Biochemist: The target is alkylmercury lyase from Clostridium butyricum: MKTEIQEIVTRLDQQSNKGEGGESMKWLFRPLLQMLAGGESVTIEDMATTTGKPVEEVKKVLQSLPSVEIDEQGRVVGLGLTLIPTPHHFTVDGKQLYAWCALDTLIFPALIGRSVNIESPCHSTGEPIRLNVEPDHIVSVEPSTAVVSIVTPDDMSSIRTAFCNEVHFFSSPNAAEDWLDQHPGGKVLSVEDAFELGRLMGTRYEESRPANGSCCHI

The starting design is a 90-residue minibinder: HYNLKINLKKMSDEQILDIFDAIIDVYEENGIFPESDMRAFRAQFRLAFSSFFMNVSDENYEILYEFLLAVIEEAGEHGEELQKVLESLQ

In silico complex, binder last:
Amino acid sequence: MKTEIQEIVTRLDQQSNKGEGGESMKWLFRPLLQMLAGGESVTIEDMATTTGKPVEEVKKVLQSLPSVEIDEQGRVVGLGLTLIPTPHHFTVDGKQLYAWCALDTLIFPALIGRSVNIESPCHSTGEPIRLNVEPDHIVSVEPSTAVVSIVTPDDMSSIRTAFCNEVHFFSSPNAAEDWLDQHPGGKVLSVEDAFELGRLMGTRYEESRPANGSCCHI
Amino acid sequence: HYNLKINLKKMSDEQILDIFDAIIDVYEENGIFPESDMRAFRAQFRLAFSSFFMNVSDENYEILYEFLLAVIEEAGEHGEELQKVLESLQ
Repeated sequence: MKTEIQEIVTRLDQQSNKGEGGESMKWLFRPLLQMLAGGESVTIEDMATTTGKPVEEVKKVLQSLPSVEIDEQGRVVGLGLTLIPTPHHFTVDGKQLYAWCALDTLIFPALIGRSVNIESPCHSTGEPIRLNVEPDHIVSVEPSTAVVSIVTPDDMSSIRTAFCNEVHFFSSPNAAEDWLDQHPGGKVLSVEDAFELGRLMGTRYEESRPANGSCCHI
Repeated sequence: HYNLKINLKKMSDEQILDIFDAIIDVYEENGIFPESDMRAFRAQFRLAFSSFFMNVSDENYEILYEFLLAVIEEAGEHGEELQKVLESLQ
């Protein structure tokens, strides 16, 4: 709102841009997720058209993303949300997709603006954990004791290997005890708290910023 | 001018998320901003916390602390109430 608050927010945002994709993720990620949610791989040309960026710029950004999943024809099949099977099932409009990690399943409903059914095994016991998530709240969690593990990686150059591979659902806090023992500095959140965290983490991708001088207060 | 007595580094992630909720609640309950300004404030606030959680570091704890001071000052006559609420969350 005020210039001082906005300046501080900008400083925090600049620090977070040291991760995979940097500033380019702010204009790339949400449109890509929305296109992937249609259940088909995404061409570079469609990304360029949808984002308003030149094809060569889209290519350069994709080449800078070590984690992005691309098929033999050069189409994007995954970036957090993926067509390639993982344990984290993410069903939207009857289309079965997958997510790289537990927290992704909680972030993406708001970014794509859709209700989602999630099924993922408890990482320690294999017990199925089922959620129904809407863009702004969780409708149901089974079992209601489910929790999510979170790490703070030292190196953000490949967010999938440094972060996503350690972010799991567990059926209960007790089910996560061995994981906590093995991950100093790791944390376990309730599904509701993980959803709130995911909503906050996803905020940087919710709006396109105008190129110069036309910052919209949001 | 506030001296917020809070140690963010010793707070859990859950306690830090509670800060977000507490500030929004105080601003909404007291009508500090009209609705349109409140929407813009929520967006800035969400971006600040999102950016903090994407890269947790000593520098970012300091920047988040500065953010909280600015938010308390922006609350005007409600700043003391907000400060007390935030200090109670640790």

What does the site look like?

Structural biologist: It includes the target's N-terminal helix, a loop around Pro153, a strand carrying Lys187, and a helix bearing Asp193, Leu200 and Met201. All the structures and binding outcomes we discuss are computed, not measured. Each round alters the incumbent, the best design so far.

Biochemist: What does Q44E do?

Structural biologist: Gln44 is in binder helix 2, with no assignable contacts because the starting design cannot be placed reliably on the target. Predicted affinity stays about the same. Trading the amide for an acid leaves the placement uncertain, and the start remains the incumbent.

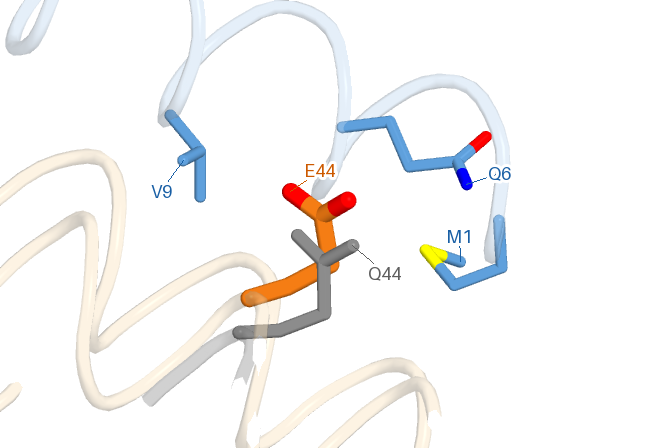
Q44E is shown with the old side chain in gray, the new in orange, and target Met1, Gln6 and Val9 in blue. Each close-up shows one of several predicted models, with close polar atoms joined by dashes; the description keeps to bonds found in a majority of the models.

Biochemist: And Q44E+F49M?

Structural biologist: This also replaces an aromatic ring in helix 2, its partners unknown, with flexible methionine. The pair fares as poorly as the start in the prediction. No dependable pose emerges, and neither substitution is kept.

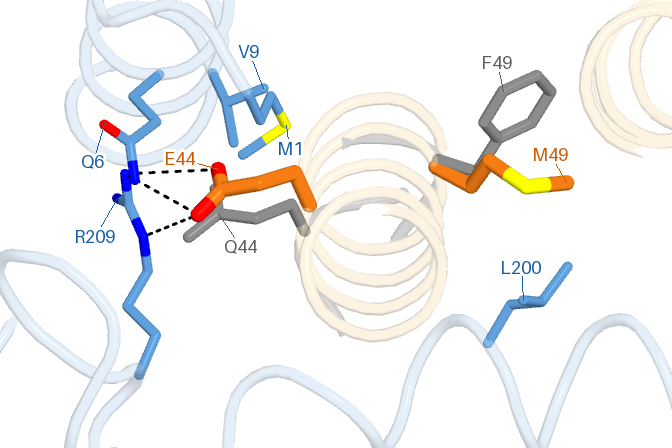
Q44E+F49M is shown with target Met1, Gln6, Val9 and Leu200.

Biochemist: What about S50F?

Structural biologist: Ser50, also in helix 2, has no defined partners. Predicted binding remains just as poor. The added ring does not settle the binder onto the target, so the incumbent stands.

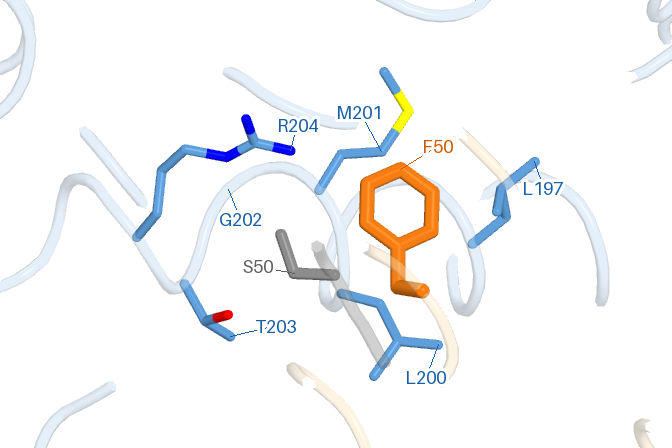
S50F appears with target Leu197, Leu200, Met201 and Arg204.

Biochemist: How does Q44E+L47F+I63F fare?

Structural biologist: Alongside the acid, it puts rings in place of Leu47 in helix 2 and Ile63 in helix 3, whose contacts are unknown too. The prediction is equally poor. There is no trustworthy interface to interpret, and the set is dropped.

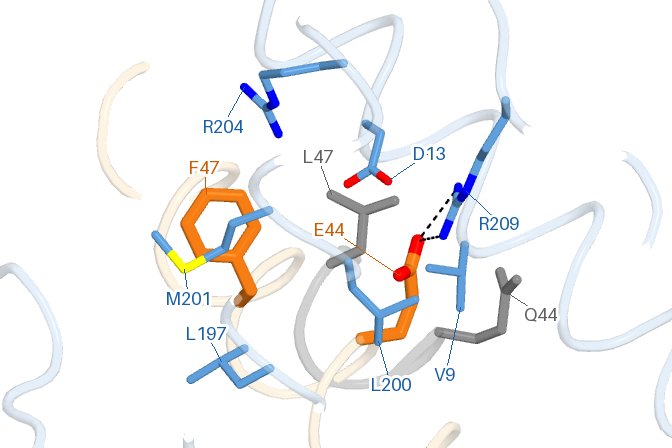
Q44E and L47F appear with target Val9, Asp13, Leu200 and Met201.

Biochemist: And L17R?

Structural biologist: It puts a positive charge in binder helix 1, where Leu17 has no established partner. Predicted affinity is as low as before. The binder still lacks a clear position, so leucine stays.

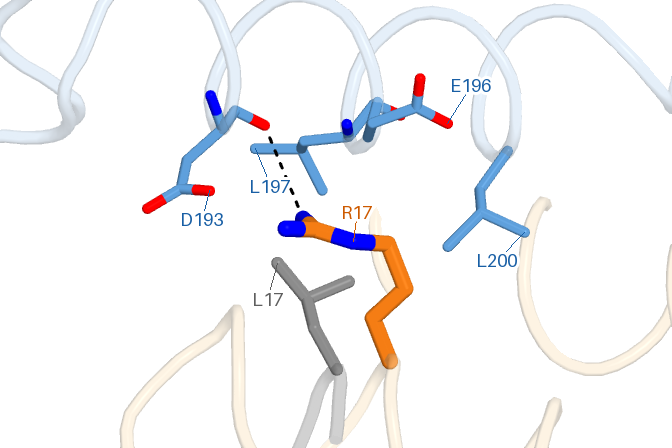
L17R is drawn with target Asp193, Glu196, Leu197 and Leu200.

Biochemist: What happens with I63L+F67L?

Structural biologist: Ile63 and Phe67 lie a turn apart in binder helix 3, without assignable contacts. The pair comes out ahead in the prediction and becomes the incumbent. A credible pose now appears, with Leu63 against target Arg11 and Leu12, and Leu67 against target Ile5 and Ile8. The leucines may fit the target's N-terminal helix better, though their contributions cannot be separated.

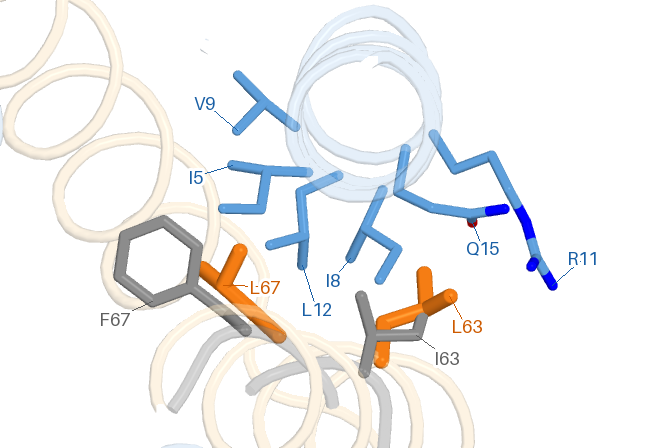
I63L+F67L is shown with target Ile5, Ile8, Arg11 and Leu12.

Biochemist: What does S50F do on this background?

Structural biologist: Ser50 lies against target Leu200 and Met201 and hydrogen-bonds to their backbone. Predicted affinity increases greatly, and the substitution is kept. The pose shifts: Phe50 rests on target Pro153, and binder Asp21 replaces binder Asp13 in a salt bridge to target Lys187. Aromatic rings stack well on proline, which probably helps. The same substitution did nothing for the starting design, suggesting that it needs the altered helix 3.

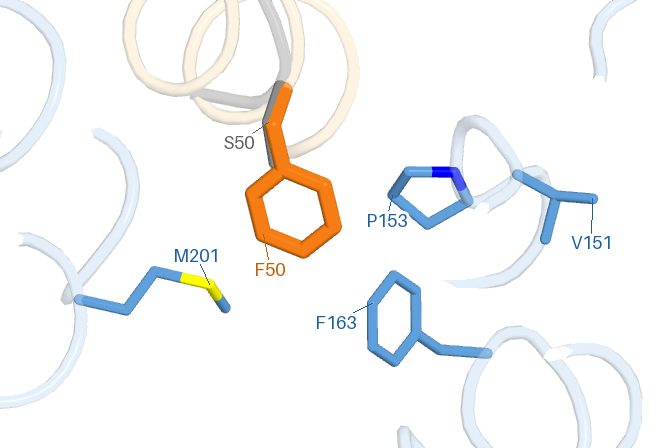
S50F is shown with target Val151, Pro153, Phe163 and Met201.

Biochemist: And M54V+N55Q?

Structural biologist: Met54, in helix 2, grazes target Ser16, Pro153 and Met156, while Asn55 in the following loop hydrogen-bonds to the backbone of target Gln15. The pair is predicted to diminish binding sharply and is discarded. The binder no longer has a reliable placement. Valine is shorter and less comfortable in a helix, and glutamine may overshoot the hydrogen bond, so either could be responsible.

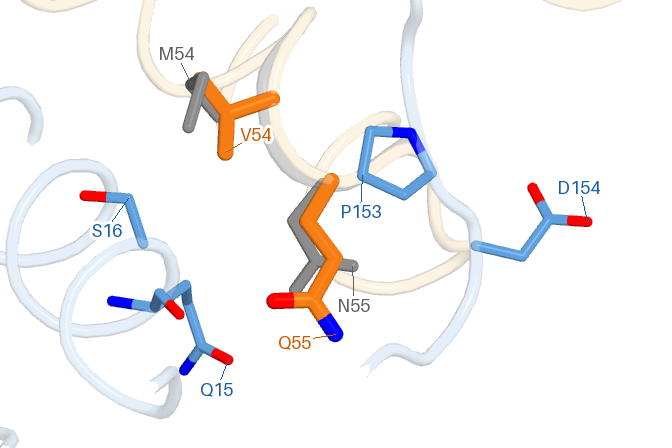
M54V+N55Q appears with target Gln15, Ser16, Pro153 and Asp154.

Biochemist: What about L63D?

Structural biologist: Leu63 nestles among target Ile8, Arg11 and Leu12. The variant comes out far behind in the prediction, so leucine stays. No convincing pose survives. Although target Arg11 offers an opposite charge, aspartate probably supplies too little hydrocarbon for this patch and is costly to strip of water.

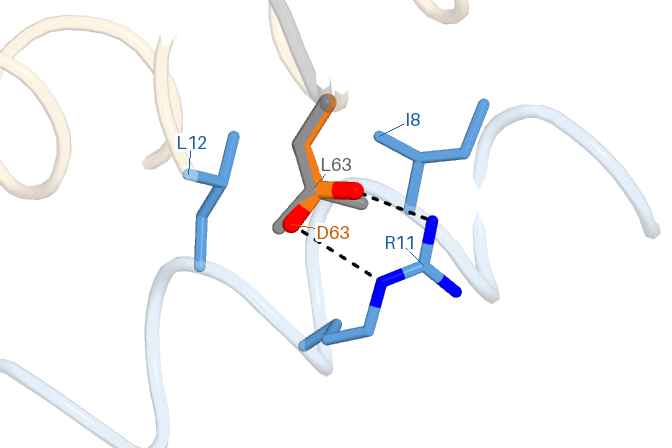
L63D is drawn with target Ile8, Arg11 and Leu12.

Biochemist: And F50M?

Structural biologist: Phe50 sits on target Pro153. Predicted affinity decreases steeply, and the incumbent keeps its ring. With methionine the placement becomes uncertain. Hydrophobicity alone seems insufficient here, and the broad, rigid aromatic face is probably what counts.

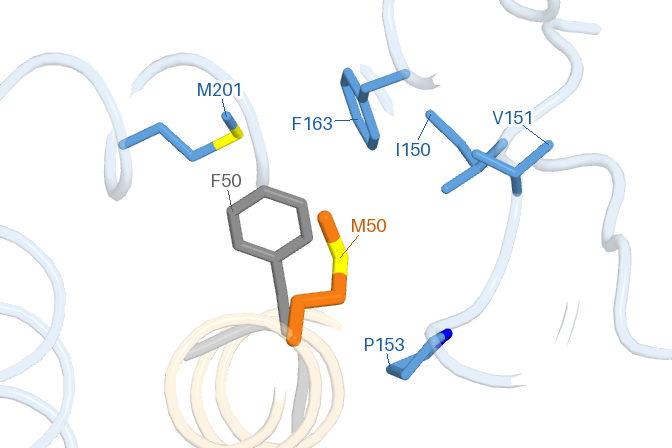
F50M appears with target Val151, Pro153, Phe163 and Met201.

Biochemist: How does L17R fare on the present incumbent?

Structural biologist: Leu17 only brushes target Thr152. The substitution is predicted to boost binding and is carried forward. Arg17 finds no lasting partner at this stage. Elsewhere, binder Phe49 meets target Thr152, and binder Glu35 is no longer close to the like-charged target Asp193. These indirect changes might help, but the arginine's own contacts do not explain the gain.

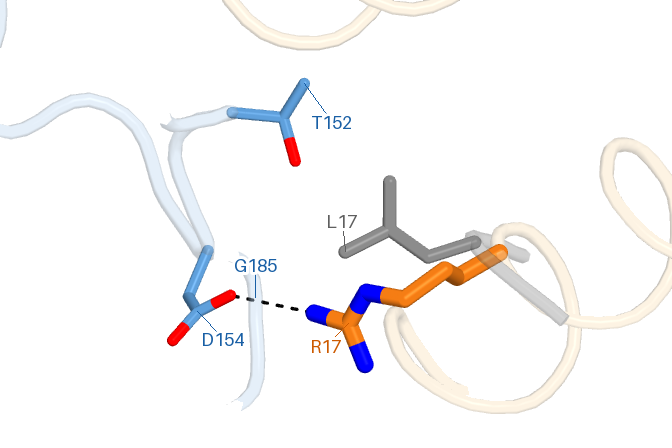
L17R is shown with target Thr152, Asp154 and Gly185.

Biochemist: What does E14Q+A40E+F49E do?

Structural biologist: Glu14, in helix 1, has no consistent contact. In helix 2, Ala40 skims target Met1 and Glu196, and Phe49 leans on target Thr152. The trio comes out far ahead in the prediction and becomes the incumbent.

Gln14 lightly touches target Pro184 and Gly185. Glu40 lies against target Met1 and hydrogen-bonds to target Gln6. Glu49 retains the contact with target Thr152 and adds a salt bridge to target Lys187. Meanwhile, binder Arg46 loses its bridge to target Asp193 and approaches that lysine, a like charge. The new polar pairings plausibly outweigh this cost, but no single substitution can take the credit.

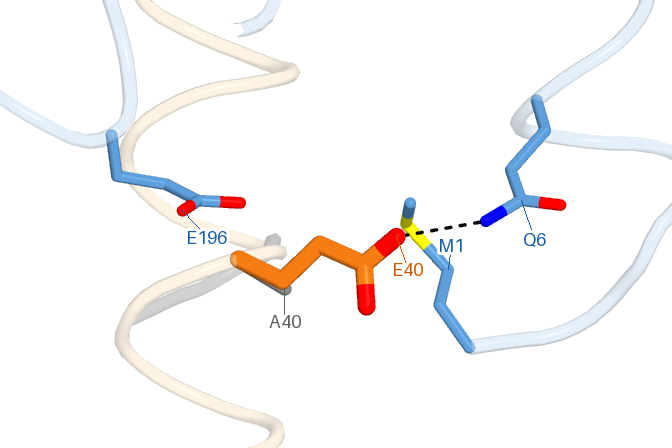
A40E is drawn with target Met1, Gln6 and Glu196.

Biochemist: And N60H+L63Y?

Structural biologist: In helix 3, Asn60 touches target Leu12, and Leu63 touches target Ile8, Arg11 and Leu12. Predicted affinity decreases, so neither substitution is kept. His60 extends its contacts to target Gln15 and Ser16, but Tyr63 loses target Ile8. Although new salt bridges form elsewhere, binder Asp21 loses its bridge to target Lys187, and binder Asn55 its hydrogen bond to target Gln15. The bulkier pair may nudge the interface out of register.

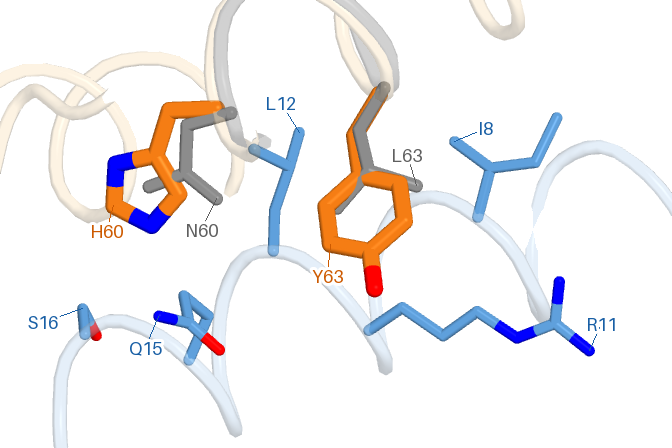
N60H+L63Y appears with target Ile8, Arg11, Leu12, Gln15 and Ser16.

Biochemist: What about M54V+L63W?

Structural biologist: Met54 now rests against target Ser16, Pro153, Met156 and Ile159, and Leu63 has the same partners as before. This pair comes out behind in the prediction and is dropped. Val54 contacts target Lys18, Pro153 and Met156. Trp63 covers target Ile8, Val9 and Leu12 and hydrogen-bonds to the backbone of that isoleucine. However, binder Glu40 loses target Met1 and Gln6. Accommodating the new shapes may cost contacts farther away, though neither substitution is isolated.

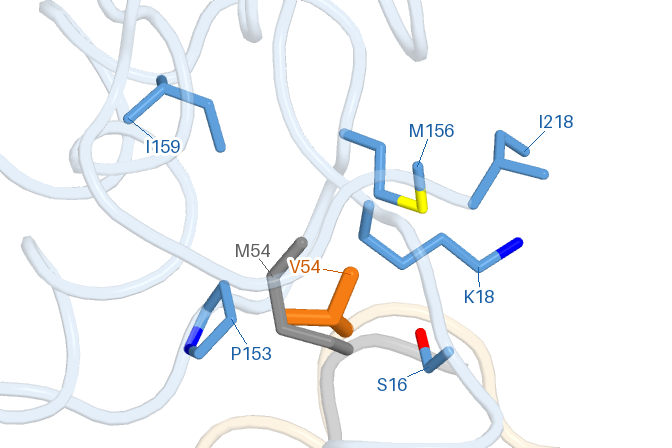
M54V is shown with target Ser16, Lys18, Pro153, Met156 and Ile159.

Biochemist: What happens with D37E+F45M?

Structural biologist: Both are in helix 2, where Asp37 has no regular partner and Phe45 touches target Ile5. The pair is predicted to boost binding and is adopted. Glu37 lies against target Met1 and hydrogen-bonds to its backbone, while Met45 just grazes target Ile5 and Val9. Binder Phe33 also gains target Met1, and binder Gln44 gains target Val9. Glutamate's reach could help, as could methionine's flexibility in letting neighbours settle.

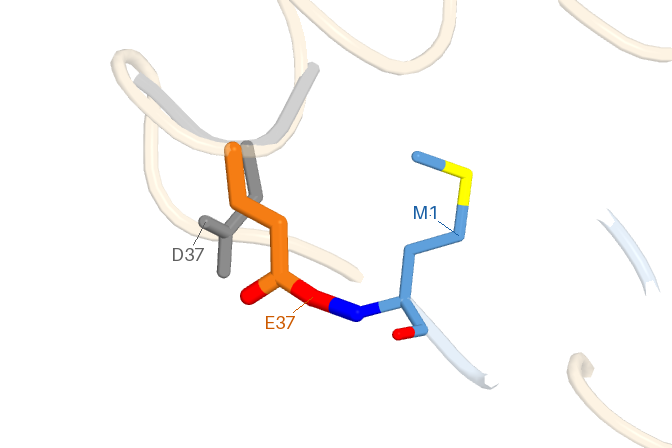
D37E is drawn with target Met1.

Biochemist: And E37D+V85I?

Structural biologist: Glu37 holds target Met1, while Val85 in helix 4 has no persistent contact. Predicted affinity is essentially unchanged, and the incumbent stands. Neither Asp37 nor Ile85 engages the target steadily. This suggests that the Glu37 contacts are dispensable and that F45M may have mattered in the previous round, although V85I clouds the comparison.

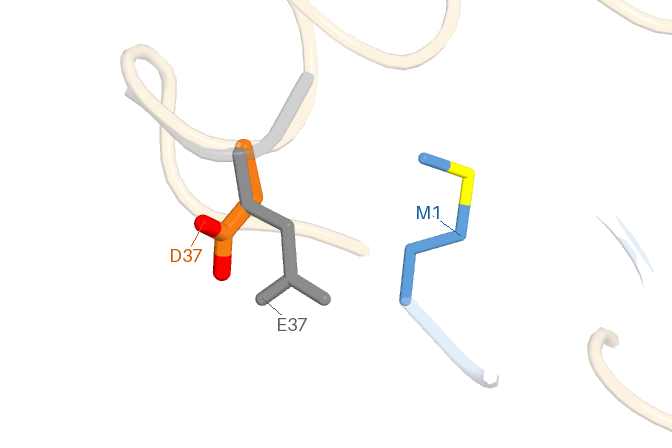
E37D is drawn with target Met1.

Biochemist: What does L63K do?

Structural biologist: Leu63 currently contacts target Arg11 and Leu12. The variant comes out about level in the prediction, so leucine is retained. Lys63 keeps both contacts and adds target Gln15, despite the nearby positive charge of target Arg11. Its long hydrocarbon stem can probably stand in for leucine, as short aspartate could not.

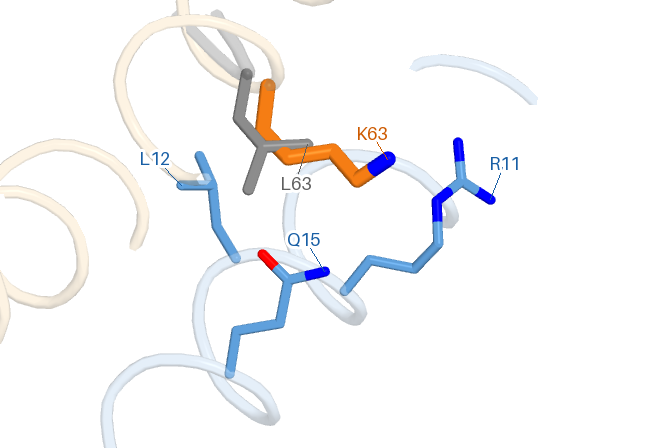
L63K appears with target Arg11, Leu12 and Gln15.

Biochemist: Which design is best overall?

Structural biologist: The incumbent carrying E14Q+L17R+D37E+A40E+F45M+F49E+S50F+I63L+F67L comes out far ahead of the start in the prediction, with a confidently modelled interface.

Its sequence is: HYNLKINLKKMSDQQIRDIFDAIIDVYEENGIFPESEMREFRAQMRLAEFSFFMNVSDENYELLYELLLAVIEEAGEHGEELQKVLESLQ

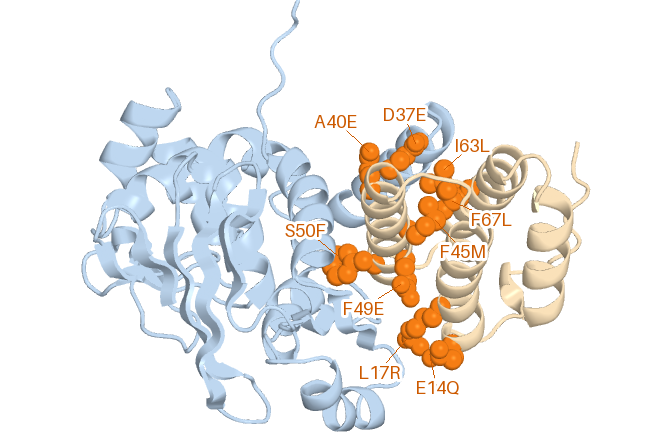
The whole final complex shows the target in pale blue and the binder in pale orange, with side chains that differ from the start as orange spheres.

Biochemist: So what does this target want from a binder?

Structural biologist: The predictions favor a hydrophobic centre supplied by binder helices 2 and 3. Position 50 does best with an aromatic ring, which in the final model meets target Pro153, Phe163 and Met201. Binder Leu47 spans target Val9, Leu200 and Met201. Leucines at binder positions 63 and 67 suit the target's N-terminal helix, with lysine tolerated at 63.

Around that centre, they favor polar partners: acids at binder positions 21 and 49 for target Lys187, glutamate at 40 for target Gln6, and arginine at 17, which ends up hydrogen-bonded to target Thr152. Binder Arg39 and Arg42 pair with target Asp193, and binder Glu66 with target Arg11. Of these, only Arg17 is tested alone.

The predictions argue against serine or methionine at binder position 50 and aspartate at 63. They also suggest avoiding large rings at 63 and keeping binder Met54 and Asn55, though that evidence comes from combined substitutions. Finally, a substitution that does nothing in a poorly placed binder can still raise predicted affinity once the pose is established.